# Single-residue changes in a nanobody designed against a Polyporales extracellular lipase

The target was an extracellular lipase from Polyporales.

Target sequence: MVQDGQISFYTNAFSPHCHRVHIALEETMADYTLVTIDLLKKPEWYSLKVNPAGKIPAITYGGPKHPPNEPSPDATVLVESMVIVEFLAELFPSSRLLPRDPIHRARARILVSVADSKVVDGFRGFFFAGAPADALFALFEAVQALLPPAGFAVGDGWSIADIAAAPFLVRALMLLEHEIGTYPVGEGRKALEALRGSCSMWRT

Starting nanobody, numbered sequentially along the chain: QLQLVESGGGLVQAGGSMRLSCAASGTISGMIIGWHRQAPGKQRELVAKIYGDSTYYDDSVKGRFTISRDNTKNTVYLQMNSLKVEDTAVYYCAAVPDEDELGLYWGQGTQVTVSS

The predicted pose of the binder on its target:
Amino acid sequence: MVQDGQISFYTNAFSPHCHRVHIALEETMADYTLVTIDLLKKPEWYSLKVNPAGKIPAITYGGPKHPPNEPSPDATVLVESMVIVEFLAELFPSSRLLPRDPIHRARARILVSVADSKVVDGFRGFFFAGAPADALFALFEAVQALLPPAGFAVGDGWSIADIAAAPFLVRALMLLEHEIGTYPVGEGRKALEALRGSCSMWRT
Amino acid sequence: QLQLVESGGGLVQAGGSMRLSCAASGTISGMIIGWHRQAPGKQRELVAKIYGDSTYYDDSVKGRFTISRDNTKNTVYLQMNSLKVEDTAVYYCAAVPDEDELGLYWGQGTQVTVSS
């Protein structure tokens, strides 16, 4: 499949939302310019010229080549990590990030919906707002119920489902290991051991 | 990217006090920030963490160590009192900047040595 528009990717390596888009760009083998945004010293041009909400990720697609800090008015700006991921999946259908089988595609979209609406918010509640560990376990169990025992979330390769969930799940495990979060010291490693004991499939 | 620089370590006698500082390269008010330590041959372990007004401590240091922050200086402190030889370690500052940037950043560490 031929890429007919140029892509600039506005990102930060430590954002799980940006991580979703980065995986999609790499899995589709897209040609893109990576533009790092310093979230602690966000440049004024970003909100003024690229994304008025000031959030990352964003991409620009198409139009004449312009410096990333002054994208062409003819380029299309896309925001929202899973909107961008699905756009890339459709632009590069040979990547098969969007499953061709309608049942597999529906299952992938169910997991994307869970990841966007429940995993992200539940993760914030547990790590940043003091929600009890039971809420975190319920979220992992909900995701686990939608996954096969081993392998990828849907079919035999990466899809939008794996892209939606993996960046958050991997970071959740890392934060528990290091006791990062608004819970008593020791509770993170206890939770981690409980999750690993109940599910070996947290490697998808 | 976020940079964290620890300072204030050194040699201190048992029973003494010391204050560590962690200077961040950006605004810390929304961050989860913790102090970890690693003694020779041991795994790195969390000692104390702070988010907003909430503080959390490992049982081994509770009552002796106090974590605090100064948002105007983008600095987090660890006040260590009643130091024991077993507190000897390299102390690391770690941070997660906010709920939208979930990377775990580490400083280079500062040595604390408690002599008997």
């Amino acid at each position: 499949m031929v890429q007919d528009g140029q892509i600039s990717f506005y990102t930060n390596a430590f954002s799980p939302h940006c991580h979703r888009v980065h995986i999609a760009l790499e899995e589709t083998m897209a040609d893109y310019t990576l533009v790092t945004i310093d979230l602690l010293k966000k440049p004024e041009w970003y909100s003024l010229k690229v994304n008025p909400a000031g959030k990352i990720p964003a991409i620009t697609y198409g139009g004449p080549k312009h410096p990333p800090n002054e994208p062409s008015p003819d380029a299309t700006v896309l925001v929202e990590s899973m909107v961008i991921v699905e756009f890339l999946a459709e632009l590069f259908p040979s990547s098969r990030l969007l499953p061709r089988d309608p049942i597999h595609r529906a299952r992938a979209r169910i997991l994307v919906s869970v990841a966007d609406s429940k995993v992200v918010d539940g993760f914030r509640g547990f790590f940043f707002a003091g929600a009890p560990a039971d809420a975190l376990f319920a979220l992992f169990e909900a995701v686990q119920a939608l996954l096969p025992p081993a392998g990828f979330a849907v079919g035999d390769g990466w899809s939008i489902a794996d892209i939606a969930a993996a960046p958050f799940l991997v970071r959740a495990l890392m934060l528990l290991e290091h006791e990062i979060g608004t819970y008593p010291v020791g509770e993170g490693r206890k939770a981690l051991e409980a999750l690993r004991g109940s599910c070996s499939m947290w490697r998808t | 990217q976020l940079q964290l620089v620890e300072s204030g370590g050194g040699l201190v006698q048992a029973g003494g006090s010391m204050r560590l500082s962690c200077a961040a390269s950006g605004t810390i008010s929304g961050m989860i920030i913790g102090w970890h330590r690693q003694a020779p041959g041991k795994q790195r372990e969390l000692v104390a963490k702070i988010y907003g007004d909430s503080t959390y401590y490992d049982d081994s240091v509770k009552g002796r160590f106090t974590i605090s922050r100064d948002n105007t200086k983008n600095t987090v402190y660890l006040q260590m009192n009643s130091l024991k030889v077993e507190d000897t370690a390299v102390y690391y500052c770690a941070a997660v900047p906010d709920e939208d940037e979930l990377g775990l950043y580490w400083g280079q560490g500062t040595q604390v040595t408690v002599s008997s």

All structures and effects on binding were computed rather than measured, and may be mistaken.

## 1. Y105→E

The starting nanobody served as the first template, the running best against which a change was judged. Y105→E, in CDR3, was inferior to it by the score. The tyrosine had rested against F14 in a target loop, whereas the glutamate variant could not be placed with confidence. A charged carboxylate was probably a poor substitute for an aromatic ring beside phenylalanine. Y105 was kept.

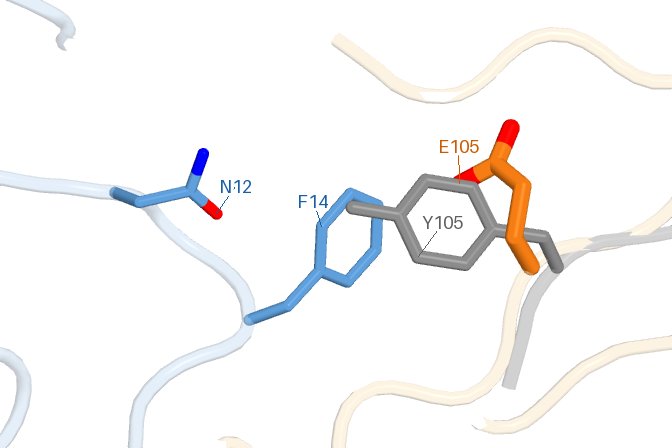
Y105→E beside target N12 and F14, with the old side chain in gray, the new one in orange and target residues in blue. Only one of the repeated predictions is pictured each time, with dashes for its possible hydrogen bonds; the text counts only contacts that most of the models share.

## 2. V96→S

Changing CDR3 residue V96 to serine gave a variant inferior by the score. Valine had made nonpolar contact with target F128, on a helix, and I180, in a loop. The serine variant had no reliable pose, so its contacts could not be read, but a small polar side chain plausibly left these hydrophobic residues poorly covered. The template was unchanged.

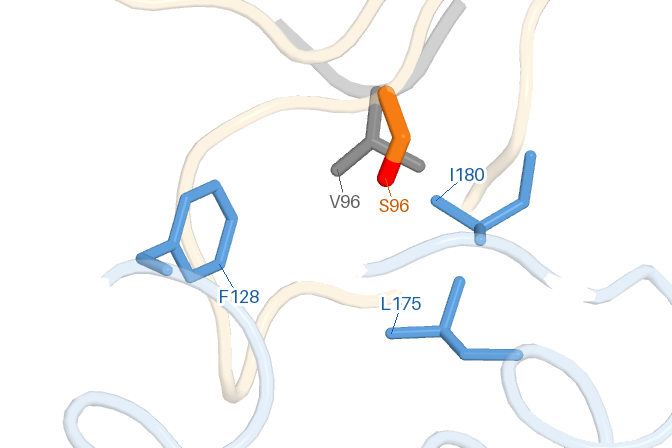
V96→S laid onto the template's pose, with target F128, L175 and I180.

## 3. D98→G

The CDR3 change D98→G was far superior by the score and was carried into the template. Both aspartate and glycine only grazed target F128, and a backbone hydrogen bond between binder G103 and target F14 was lost, so the contacts did not explain the gain. One possibility was that a negative charge was unfavorable here, at the start of a run of acidic binder residues and close to an aromatic target surface.

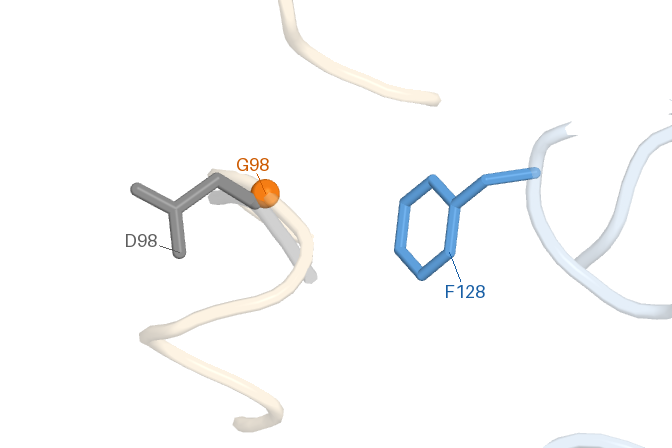
D98→G next to target F128.

## 4. K49→T

In CDR2, K49→T proved far inferior by the score. The lysine had donated hydrogen bonds to the backbone of target E179, G181 and Y183, and without it the model found no dependable binding arrangement. Lysine carries an ammonium group on a long arm, well suited to gathering the carbonyl oxygens of a loop. Threonine presumably lacked both the reach and the charge, and K49 stayed.

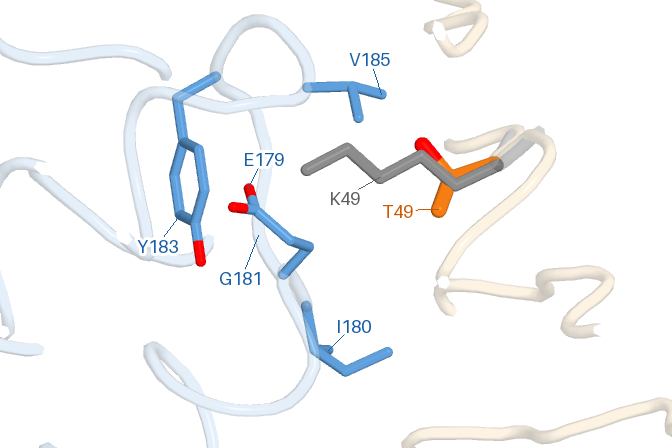
K49→T laid onto the template's pose, with target E179, I180, G181, Y183 and V185.

## 5. Y56→S

The score placed Y56→S, in CDR2, as inferior to the template. Tyrosine had lain against target T182 and Y183, while serine instead formed a hydrogen bond to the backbone of target V185. That valine also gained contact with binder K49 and lost it with binder D58. The new bond apparently did not repay the loss of a large side chain covering the loop, and the change was dropped.

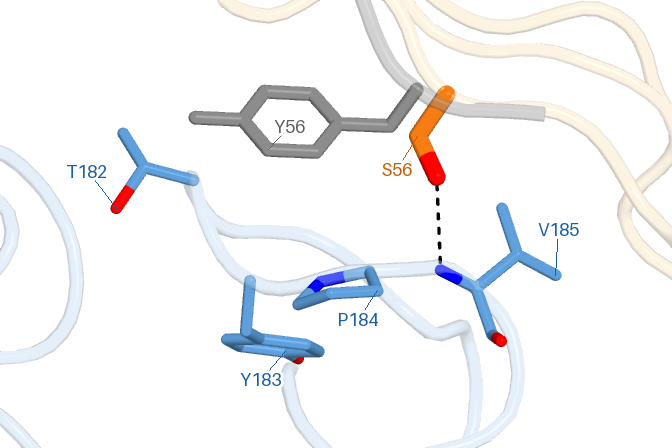
Y56→S beside target T182, Y183, P184 and V185.

## 6. I32→L

The CDR1 change I32→L was about level with the template by the score. Leucine touched the same target residues as isoleucine, namely F128, I180 and G181. The two side chains share their size and nonpolar character, which suggested that branching mattered little at this site. The template retained I32.

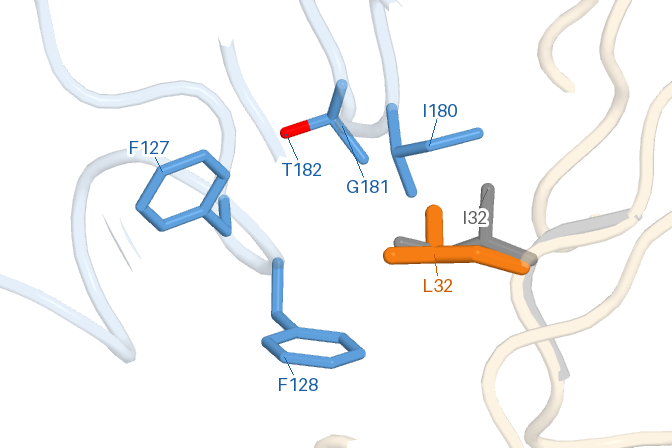
I32→L among target F127, F128, I180, G181 and T182.

## 7. L102→Y

With L102→Y in CDR3, the design was inferior by the score. Leucine had nestled against target P16, F123 and F128, with a backbone hydrogen bond to target F14. Tyrosine kept the nonpolar contacts, reached target R124 and F168, and hydrogen-bonded to that arginine. The backbone bond to F14 passed to binder G103, while binder V96 met target F128 and binder D100 formed a salt bridge with target R124.

The added contacts therefore did not account for the outcome. The larger ring may have crowded the site, or its hydroxyl may have been costly to bury. L102 was kept.

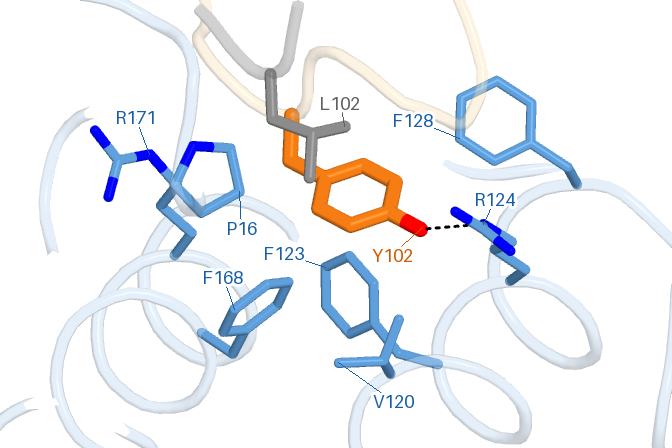
L102→Y with target P16, V120, F123, R124, F128, F168 and R171.

## 8. D58→Y

Replacing CDR2 residue D58 with tyrosine was inferior by the score, and the template stood. Both side chains leaned on target V185, and the ring found no further partner. An aromatic residue might seem the better neighbor for valine, and the contacts offered no clear reason why it fared worse.

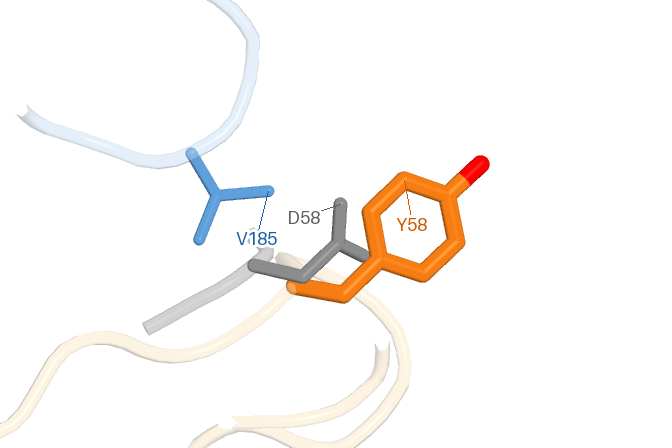
D58→Y next to target V185.

## 9. Y56→R

The CDR2 variant Y56→R was roughly equivalent to the template by the score. Arginine preserved tyrosine's contact with target Y183, added one with P184, and engaged T182 through a hydrogen bond to its backbone. Taken with the serine result, this suggested that the position needed a side chain large enough to lie along the target loop, though not necessarily an aromatic one. Y56 remained in place.

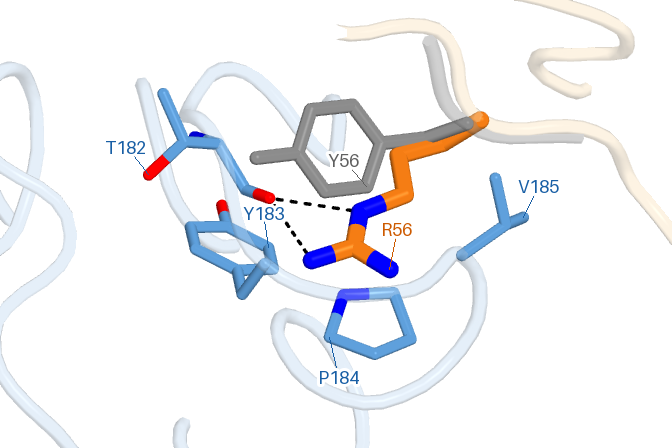
Y56→R beside target T182, Y183, P184 and V185.

## 10. L102→Q

By the score, L102→Q in CDR3 was far inferior and was not retained. Leucine had occupied the nonpolar site formed by target P16, F123 and F128, but the glutamate-like polar side chain of glutamine yielded no trustworthy complex. Glutamine is close to leucine in size, so polarity was the likelier problem. Its amide would have to shed water among rings that offer little hydrogen bonding in return.

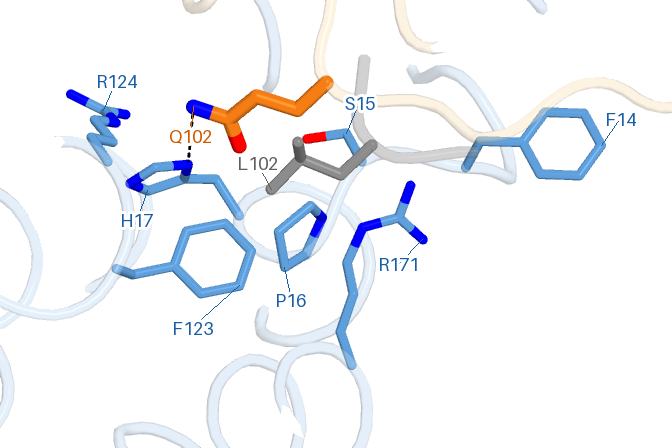
L102→Q laid onto the template's pose, with target residues including F14, P16, F123, R124 and R171.

## 11. L102→K

At the same CDR3 position, L102→K came out far inferior by the score. Leucine's fit against target P16, F123 and F128 gave way to an uncertain pose. Lysine would have brought a positive charge into a hydrophobic site near target R124 and R171, probably adding repulsion to the cost of burial. The template kept L102, which had outranked an aromatic, a polar and a charged replacement.

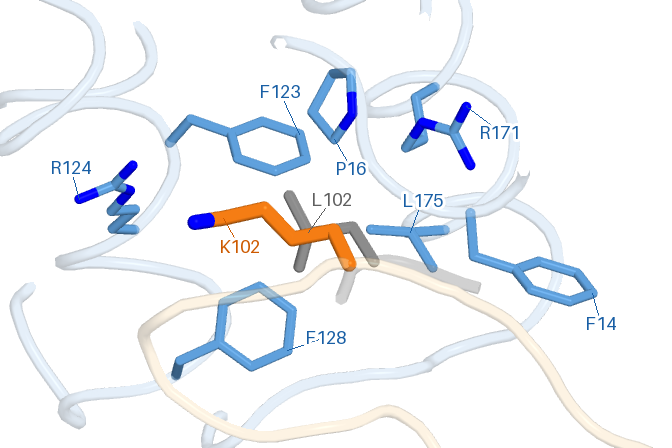
L102→K laid onto the template's pose, with target residues including P16, F123, R124, F128 and R171.

## 12. E101→M

The CDR3 change E101→M was superior by the score and joined G98 in the template. Glutamate had lain against target N12 and L39, whereas methionine contacted target F14, L39 and L40. Its flexible, uncharged side chain probably suited this cluster of hydrophobic loop residues better than a carboxylate, which prefers to stay hydrated.

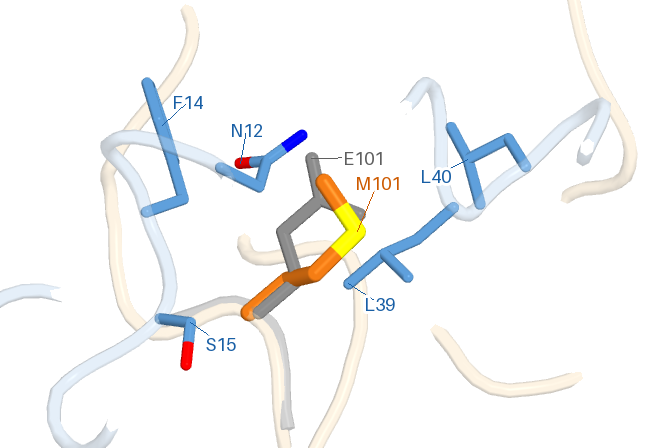
E101→M with target N12, F14, S15, L39 and L40.

## 13. V96→L

Changing V96 to leucine in CDR3 made the design superior by the score, and this variant became the template. In the preceding template, valine had contacted only target I180, while leucine spanned target F128, L175 and I180. Elsewhere, binder Q1 gained a backbone hydrogen bond to target D38, binder I32 met target G181, and binder P97 met target F14.

Leucine probably filled the hydrophobic space more completely, although these accompanying shifts may also have contributed. That reading agreed with the poorer result for the smaller, polar serine.

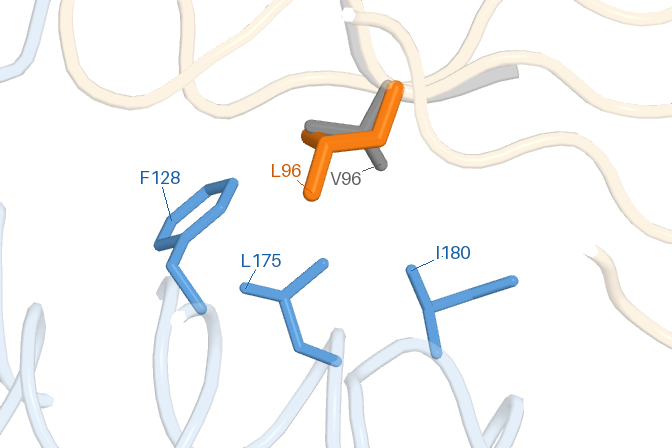
V96→L among target F128, L175 and I180.

## 14. D100→E

The score was essentially unchanged by D100→E in CDR3. Either acid made only glancing contact with target F14, S15, P16 and L39, so the extra methylene apparently had little to engage. The hydrogen bond from binder Q1 to target D38 disappeared without evident cost, which suggested that it contributed little. D100 was kept.

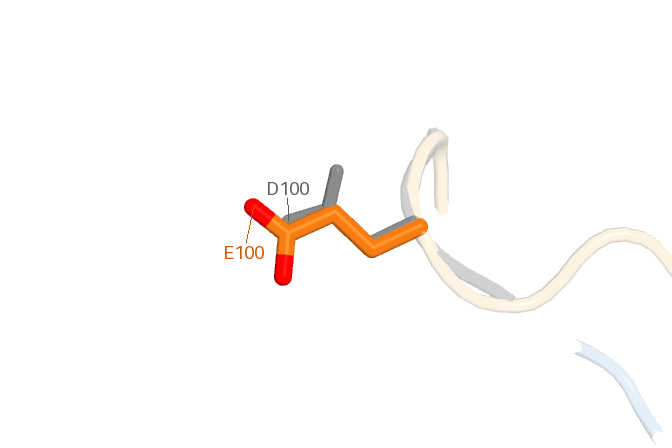
D100→E, with no target residue close enough to be drawn.

## 15. G98→N

The CDR3 change G98→N was comparable to the template by the score, and G98 was retained. Glycine had skimmed target F128, and asparagine only brushed target L40 and F128. Asparagine resembles aspartate in size but is neutral. Its tolerance implied that the earlier gain from D98→G owed more to removing a charge than to glycine's flexibility, although the two trials used different templates.

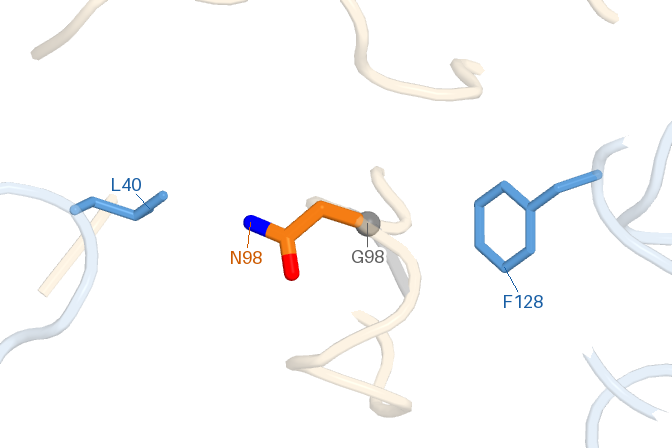
G98→N near target L40 and F128.

## The final design and the target's preferences

The best design overall was the template from trial 13, which carried V96→L, D98→G and E101→M, all in CDR3. It was far superior to the starting nanobody by the score, and its interface was predicted with confidence.

Final sequence: QLQLVESGGGLVQAGGSMRLSCAASGTISGMIIGWHRQAPGKQRELVAKIYGDSTYYDDSVKGRFTISRDNTKNTVYLQMNSLKVEDTAVYYCAALPGEDMLGLYWGQGTQVTVSS

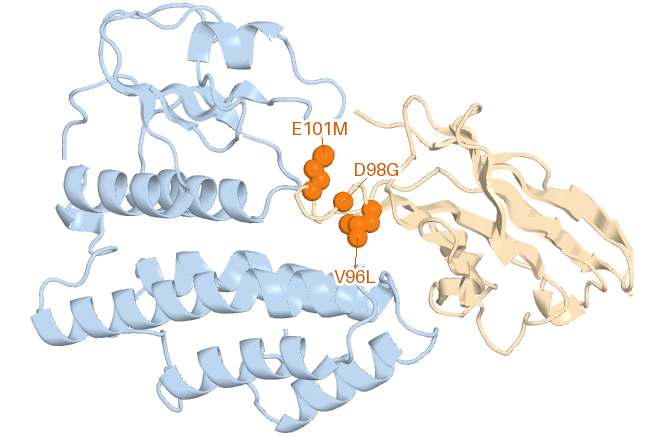
The whole final complex, with the target in pale blue, the binder in pale orange and the side chains that differ from the start as orange spheres.

The predictions favored a binder whose CDR3 presented nonpolar side chains to the target's hydrophobic surfaces. Leucine was preferred at binder position 96, against target F128, L175 and I180, and at position 102, against target P16, F123 and F128. Methionine at 101 suited target F14, L39 and L40, and tyrosine at 105 also covered F14. In CDR1, either isoleucine or leucine served at position 32.

Along the target loop from E179 to V185, the predictions favored lysine at binder position 49 for hydrogen bonds to the backbone, a large residue such as tyrosine or arginine at 56, and aspartate over tyrosine at 58. Lightly engaged binder positions allowed some choice, with glycine or asparagine at 98 and either acid at 100. The predictions disfavored short replacements at 49 and 56, a small polar residue at 96, acidic residues at 98, 101 and 105, and polar, charged or bulkier side chains at 102.